A lone tryptophan sits on a strand of the bacterial molybdopterin synthase sulfur carrier subunit, just ahead of two prolines and an isoleucine in the protein's tail. Together with nearby leucines, phenylalanines and a histidine, these residues form a largely nonpolar site, the target of the nanobody variants compared here.

Target sequence: MKIAFKLFASLADYLPAERKGNRVDLEVSSGTTVGELVRRFQVPERSAHLVLVNGVFVPAAERDRRTLADGDELAVWPPIAGG

Starting nanobody: EVQLVESGGGLVQAGGSLRLFCAASGFVSNVVMDAWLRQAPGKRREWVADILPDGTTSYADSVKDRFTISRDNAKNTVSLQMNSLKPEDTAIYFCARALQGNIPALLEGLGGFDYWGQGTQVTVSS

Predicted complex (target, then binder):
């Protein structure tokens, strides 16, 4: 299934070379969770502050059981670093 | 429509404590963040602290371990407990609220917040 993965601000450094700006389009296996994908790109858990799927907030406690679906957009923001 | 109103500002001596309140009137679904920001004289507005819907918090390094953001959903209020205050904390403090609709702009600048309070002055004397 295909999803869009977006990493904002300093987190964009964790995206692979084929990224387009802060976004990469991925093919992932069925049952892939939000937490699993964040770890796959080696984003530290403390750096994944605000997590939205299709604009809807995903609580930290639910990341490892929230599965992604075809066409989903996963967006992750870091903690405020002095803005 | 949501309106945010800050209170609790004032004059306090260095080392003292102060608690700010942000009362929200009206109700809106899909709030993704409540935050406190501050603006010192002659400086740009800066992010101080935020709280997410699950209670997760984040703080600027300059206030970490001294300030605590909290939310009371029953009273529709957000507060900022400020301890060990320093003259550098002197500023107008603003509360702000972000809804899911402005996600791309959120943490890249102040344009990601949908609602702002009018601000409350905090003055820390040495």
């Amino acid at each position: 299934m295909k999803i869009a993965f977006k990493l904002f601000a300093s987190l964009a450094d964790y995206l692979p070379a084929e990224r387009k700006g802060n976004r990469v389009d991925l093919e992932v296996s069925s049952g892939t969770t939000v937490g699993e994908l964040v770890r796959r790109f080696q984003v530290p858990e403390r750096s994944a502050h605000l997590v939205l799927v299709n604009g809807v907030f995903v609580p930290a406690a639910e990341r490892d059981r929230r599965t992604l679906a075809d066409g989903d957009e996963l967006a992750v923001w870091p903690p405020i670093a002095g803005g | 429509e949501v309106q945010l109103v800050e209170s609790g500002g004032g004059l306090v001596q260095a080392g003292g404590s102060l608690r700010l309140f942000c009362a929200a009137s009206g109700f809106v679904s899909n709030v993704v963040m409540d935050a406190w920001l501050r603006q010192a004289p002659g400086k740009r507005r800066e992010w101080v602290a935020d709280i997410l819907p699950d209670g997760t918090t984040s703080y600027a390094d300059s206030v970490k371990d001294r300030f605590t953001i909290s939310r009371d959903n029953a009273k529709n209020t957000v507060s900022l407990q400020m301890n060990s205050l320093k003259p550098e904390d002197t500023a107008i403090y603003f509360c702000a609220r972000a809804l899911q609709g402005n996600i791309p702009a959120l943490l890249e600048g102040l344009g990601g917040f949908d609602y702002w309070g009018q601000g409350t002055q905090v003055t820390v004397s040495s």

Residues are numbered sequentially along each chain, without an antibody numbering scheme. All structures and effects on binding described here come from computer prediction, and none is measured at the bench.

At the start, the binder's CDR2 lies against target His49, Leu50 and Phe57, its CDR3 reaches target Gly55 and Trp77, and its framework residue Trp47 rests on target Ile80. Each round makes one swap in the baseline, the best design so far.

## Round 1: Thr56 to Asn

Binder Thr56, in CDR2, only grazes target His49. With Asn in its place, predicted binding is essentially unchanged, and the baseline keeps Thr. The new side chain brushes target His49 and Ala60, so neither small polar residue appears to contribute much.

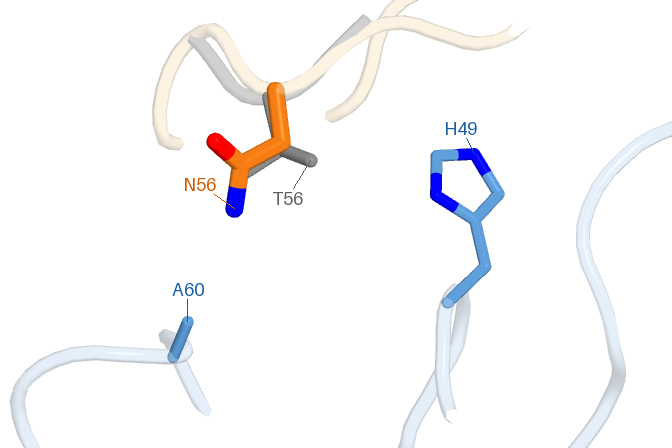
Thr56 to Asn beside target His49 and Ala60, with the old side chain gray, the new one orange and target residues blue. Dashes in these pictures mark polar contacts in a single prediction; the text follows the consensus of the predictions, so the two can differ.

## Round 2: Gln100 to Pro

In the binder's CDR3, Gln100 rests against target Gly55. Predicted affinity rises with the swap, and Pro100 enters the baseline. Proline keeps the same contact, while binder Val32 now meets target Leu52. Because its ring restricts the backbone, proline may hold the loop in a shape that lets neighboring residues settle onto the target.

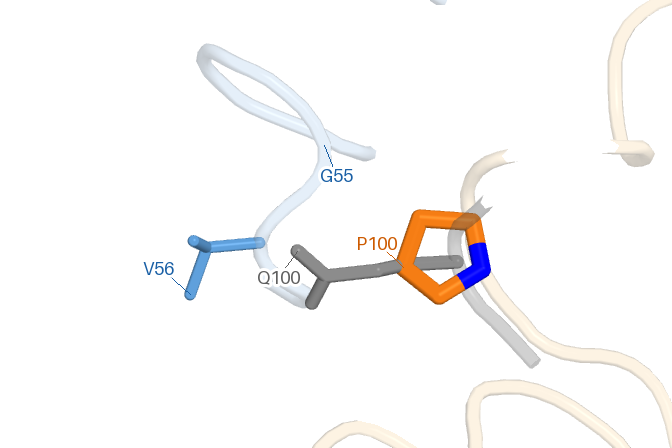
Gln100 to Pro, with target Gly55 and Val56.

## Round 3: Ser58 to Asp

Binder Ser58, in CDR2, touches target His49 and Pro79 and hydrogen bonds to the backbone of Ile80. Asp leaves predicted affinity about level, so Ser stays. The contact with target Pro79 and the hydrogen bond survive, although the packing against His49 does not. A short polar side chain seems sufficient here, with or without a negative charge.

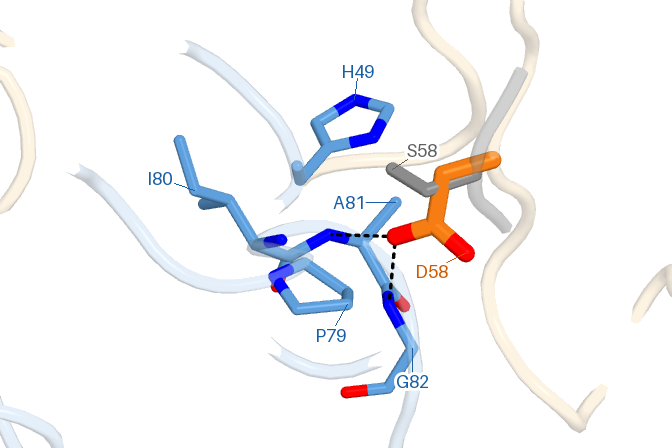
Ser58 to Asp, with target His49 and the tail from Pro79 to Gly82.

## Round 4: Asp50 to Gly

Asp50 of the binder's CDR2 forms a hydrogen bond with target His49. Removing its side chain brings a large predicted loss, and the swap is dropped. The variant cannot be placed reliably on the target, so its contacts are unknown. The hydrogen bond may be an anchor, though glycine could also loosen the binder's own backbone.

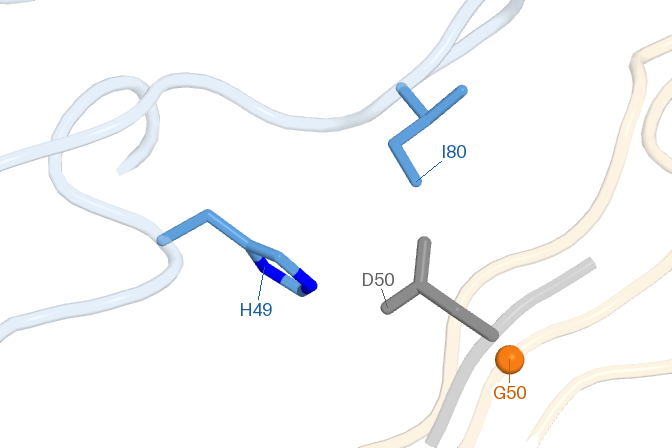
Asp50 to Gly, with target His49 and Ile80.

## Round 5: Val32 to Ala

Binder Val32, in CDR1, sits against target Leu52. Predicted affinity falls sharply with Ala, and Val is retained. Alanine only just reaches target Leu50, and a new contact between binder Pro104 and target Trp77 does not compensate. Removing two methyl groups probably leaves a gap over the target's leucines.

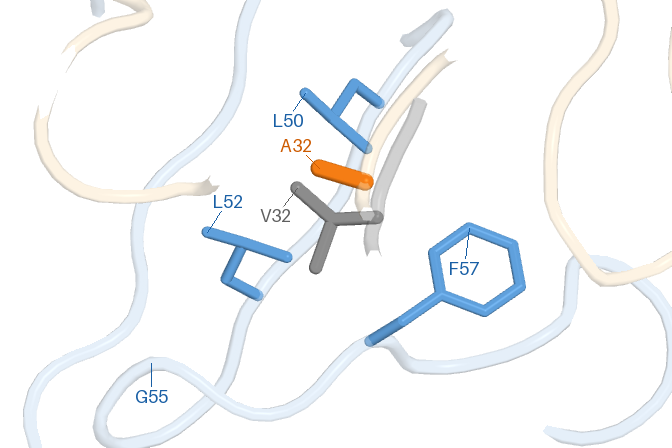
Val32 to Ala, with target Leu50, Leu52, Gly55 and Phe57.

## Round 6: Met33 to Phe

The next binder residue, Met33, makes only glancing contact with target Leu50. Predicted binding is greatly reduced by Phe, so Met remains. The ring makes the same faint contact, and binder Pro104 gains target Trp77, but binder Val32, Pro100 and Leu107 lose target Leu52, Gly55 and Pro78, respectively. A rigid ring may displace loops that flexible methionine accommodates.

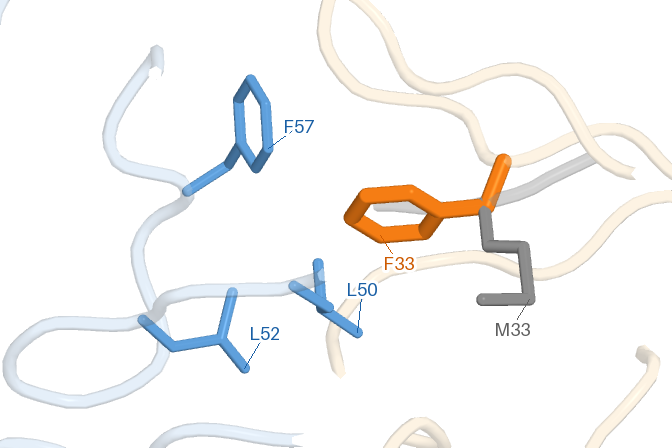
Met33 to Phe, with target Leu50, Leu52 and Phe57.

## Round 7: Asp54 to Val

Binder Asp54, in CDR2, lies against target Phe57 and Pro59 and hydrogen bonds to the backbone of Ala60. The swap produces a large predicted loss and is discarded. No dependable arrangement of the complex emerges. Aspartate suits an exposed backbone NH at the start of a helix, where target Ala60 sits, and valine's inability to accept that bond is a plausible cause.

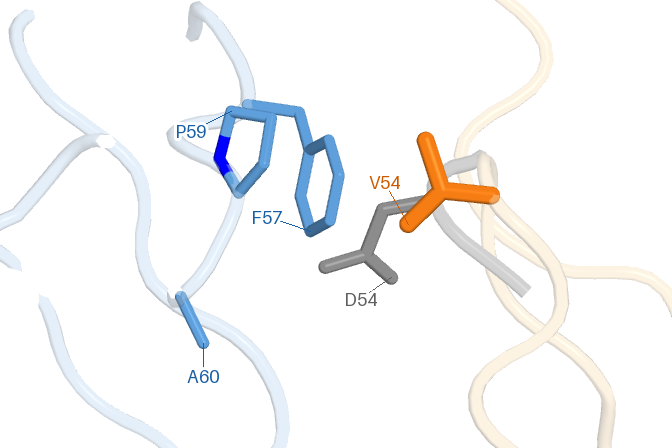
Asp54 to Val, with target Phe57, Pro59 and Ala60.

## Round 8: Leu107 to Tyr

In the current baseline, binder Leu107 of CDR3 contacts target Pro78 and Ile80. Tyr gives a predicted gain and is carried forward. It spans target Trp77, Pro78, Pro79 and Ile80, with hydrogen bonds to the backbone of Pro78 and Ile80. Aromatic rings fit well against prolines, and this broader packing, joined to the polar contacts, likely explains the gain.

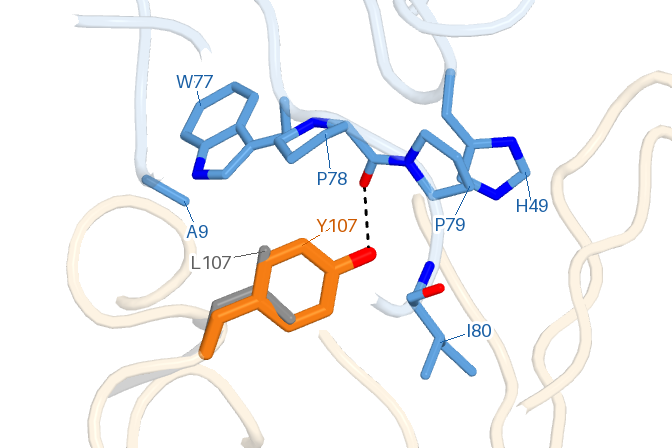
Leu107 to Tyr, with target Ala9, His49 and Trp77 through Ile80.

## Round 9: Leu106 to Ile

Binder Leu106, also in CDR3, leans on target Trp77. Predicted binding is improved by its isomer, and Ile106 joins the baseline. Yet isoleucine merely skims target Ile80, and binder Tyr107 loses its hydrogen bond to that residue's backbone. The contacts do not explain this result.

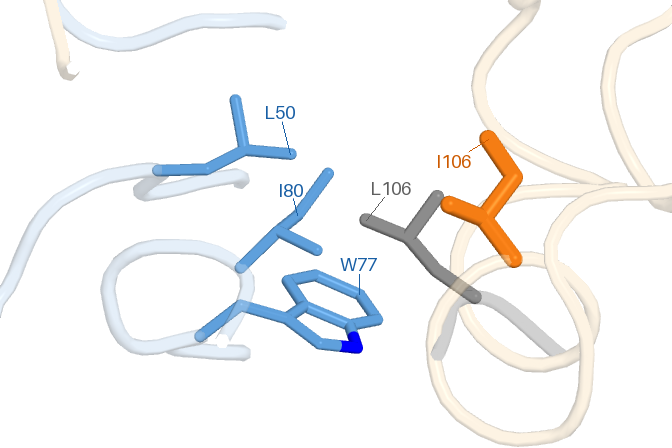
Leu106 to Ile, with target Leu50, Trp77 and Ile80.

## Round 10: Pro100 to Leu

Binder Pro100 lies over target Gly55. With Leu, predicted affinity falls steeply, and the baseline keeps Pro. Leucine touches both Gly55 and Leu52 of the target, but binder Val32 loses target Leu52, and binder Pro104 loses the contact it has with target Phe8 in the baseline. The swap may both relax the loop and crowd a neighbor.

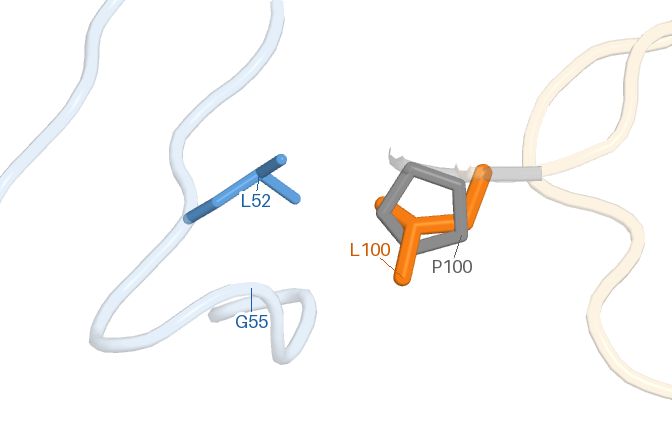
Pro100 to Leu, with target Leu52 and Gly55.

## Round 11: Val32 to Leu

This swap adds one carbon to binder Val32, the partner of target Leu52. Predicted binding is reduced, so Val stays. Leucine reaches target Leu50, Leu52 and Phe57, while binder Pro100 and Pro104 come away from target Gly55 and Phe8. The extra reach in CDR1 seems to come at the expense of CDR3's fit.

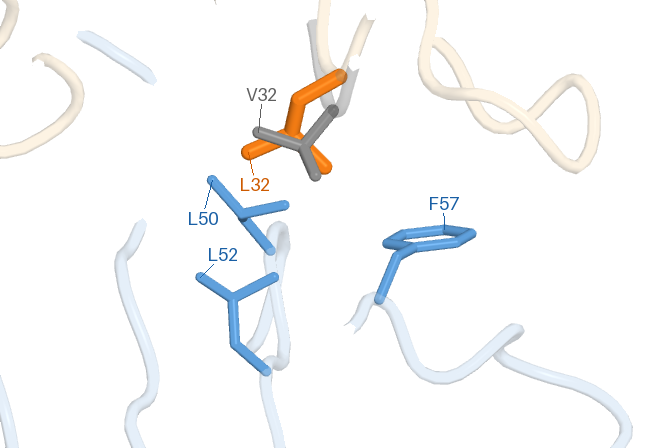
Val32 to Leu, with target Leu50, Leu52 and Phe57.

## Round 12: Ser58 to His

At this stage, binder Ser58 rests on target His49. The result of substituting His is a predicted loss, and the swap is set aside. The ring contacts target Pro79 instead, and binder Pro104 parts from target Phe8. Since Asp is tolerated here, histidine's greater bulk is a likely difficulty.

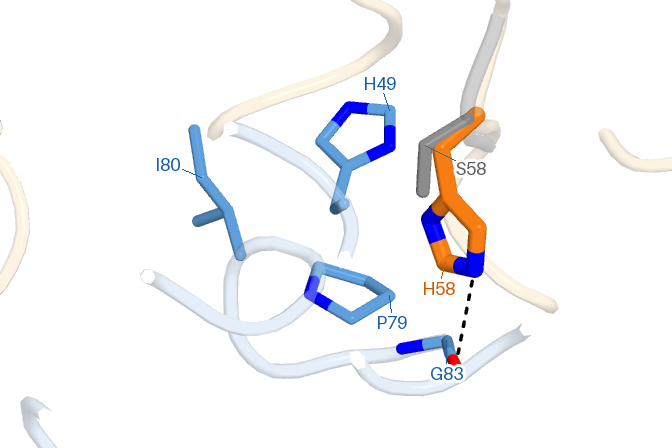
Ser58 to His, with target His49, Pro79, Ile80 and Gly83.

## Round 13: Pro100 to His

Histidine now replaces binder Pro100, which contacts target Gly55. Predicted affinity falls, and Pro is kept. Histidine still touches that glycine, as do Gln and Leu at this position. All three rank below proline, which suggests that its advantage lies in loop shape more than in the contact itself.

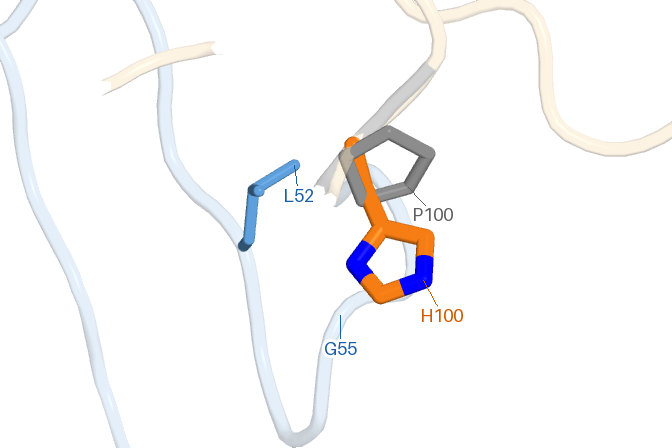
Pro100 to His, with target Leu52 and Gly55.

## Round 14: Tyr107 to Arg

Binder Tyr107 covers target Trp77, Pro78 and Ile80 and hydrogen bonds to the Pro78 backbone. Arg causes a large predicted loss and is not adopted. It only brushes target Ala9, and a new hydrogen bond from the backbone of binder Ile103 to target Trp77 does not make up the difference. A flexible, charged chain is probably a poor substitute for a ring on this nonpolar surface.

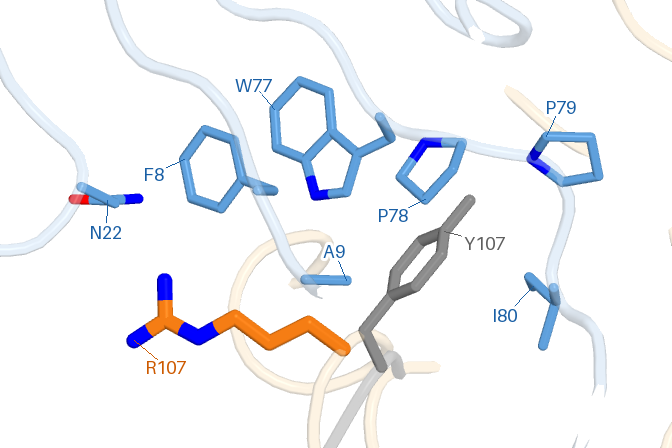
Tyr107 to Arg, with target Phe8, Ala9, Asn22 and Trp77 through Ile80.

## Round 15: Ile103 to Val

Ile103 of the binder's CDR3 nestles against target Leu50 and Trp77. Predicted binding is about unchanged with Val, and Ile remains in the baseline. Valine keeps both contacts, so one carbon appears dispensable when the side chain stays branched and nonpolar.

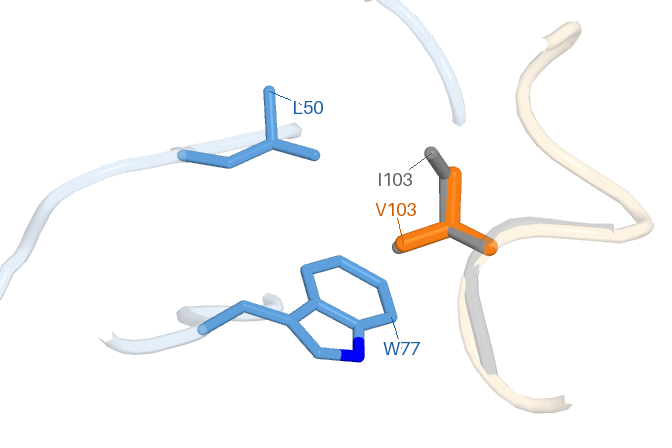
Ile103 to Val, with target Leu50 and Trp77.

## Round 16: Ile103 to Asn

Here binder Ile103, against target Leu50 and Trp77, gives way to a polar residue of similar size. Predicted affinity falls markedly, and the swap is rejected. The binder shifts on the target, leaving Asn in faint contact with target Phe8 and Trp77. Burying an amide costs its hydrogen bonds to water, and this patch probably offers little in return.

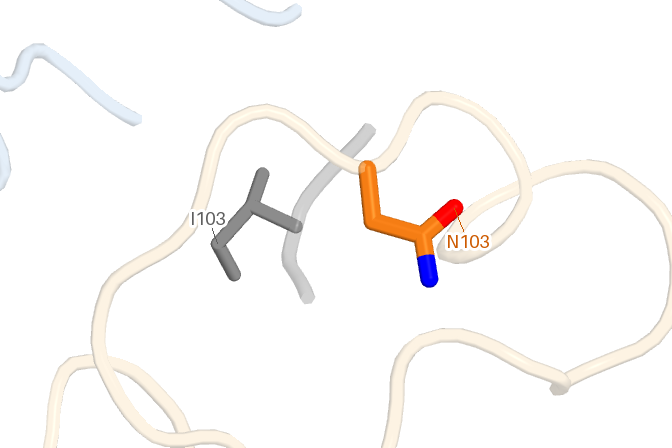
Ile103 to Asn, with the earlier binder superimposed on the new pose.

## Round 17: Val32 to Trp

The largest side chain takes the place of binder Val32, next to target Leu52. Predicted binding is strongly reduced, and Val again stays. Tryptophan spreads across target Leu52, Gly55 and Val56, while binder Pro100 and Pro104 lose target Gly55 and Phe8. As with Leu, added bulk appears to push CDR3 out of position.

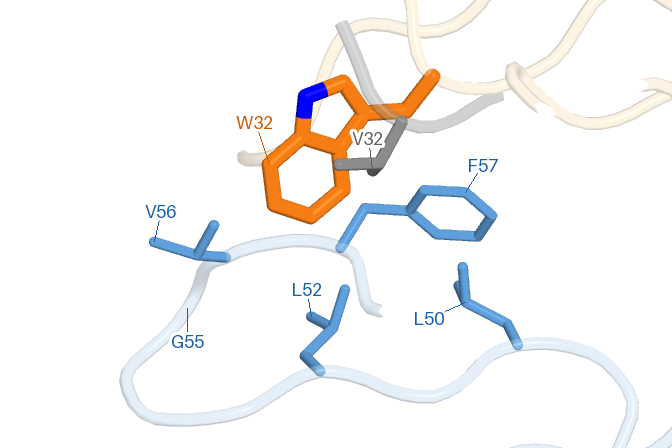
Val32 to Trp, with target Leu50, Leu52, Gly55, Val56 and Phe57.

## Round 18: Thr57 to Ile

Binder Thr57, in CDR2, has only marginal contact with target His49. Predicted affinity holds roughly steady with Ile, and Thr is retained. Isoleucine is just as peripheral, which probably explains the tolerance. Binder Lys64 also moves away from the similarly charged target Arg46, but this happens in several neutral and unfavorable variants alike, so it explains little.

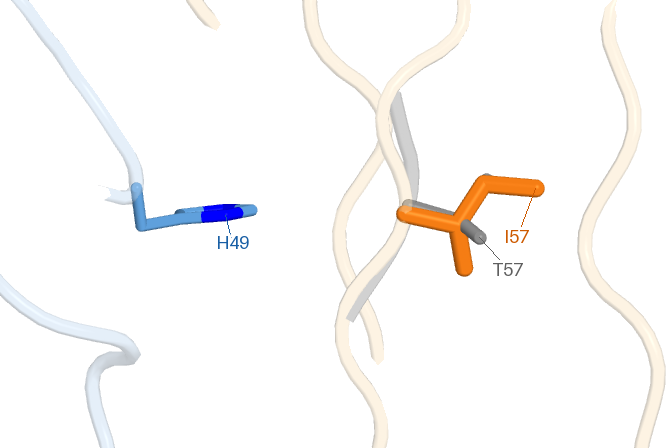
Thr57 to Ile, with target His49.

## The resulting design

The best design combines Gln100 to Pro, Leu106 to Ile and Leu107 to Tyr, all in CDR3. It shows a large predicted gain over the start, and its interface is modelled with confidence.

Final sequence: EVQLVESGGGLVQAGGSLRLFCAASGFVSNVVMDAWLRQAPGKRREWVADILPDGTTSYADSVKDRFTISRDNAKNTVSLQMNSLKPEDTAIYFCARALPGNIPAIYEGLGGFDYWGQGTQVTVSS

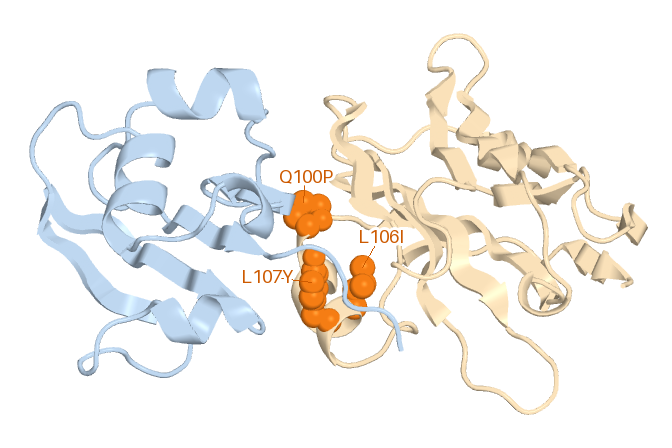
The whole final complex, with the target pale blue, the binder pale orange and the side chains that differ from the start as orange spheres.

## What this target wants from a binder

Around target Trp77 and the tail that follows it, the predictions favor nonpolar and aromatic cover. Binder position 107 does best with Tyr, which combines ring packing with a hydrogen bond to the backbone of target Pro78. Position 103 calls for a branched nonpolar residue, Ile or Val, and Ile is preferred to Leu at 106 for reasons that remain unclear. Binder Trp47 and Pro104 add to this cover, while binder Leu52 and Pro53 meet target Phe57, though these four are untested.

In CDR2, the predictions favor keeping both binder aspartates: Asp50 for target His49, and Asp54 for the backbone of target Ala60. Binder position 58 suits a short polar residue, Ser or Asp, and positions 56 and 57 each tolerate the one alternative tried. Near target Leu52 and Gly55, the preference is for a compact fit, with Val at binder position 32, rigid Pro at 100, and Met over Phe at 33.

The swaps to avoid, by these predictions, are those that remove either aspartate's hydrogen bond, put Asn at binder position 103 or Arg at 107, replace Pro100, shrink Val32, or add bulk at 32, 33 or 58. A larger side chain can touch more of the target and still lower predicted affinity, apparently because its neighbors lose their hold.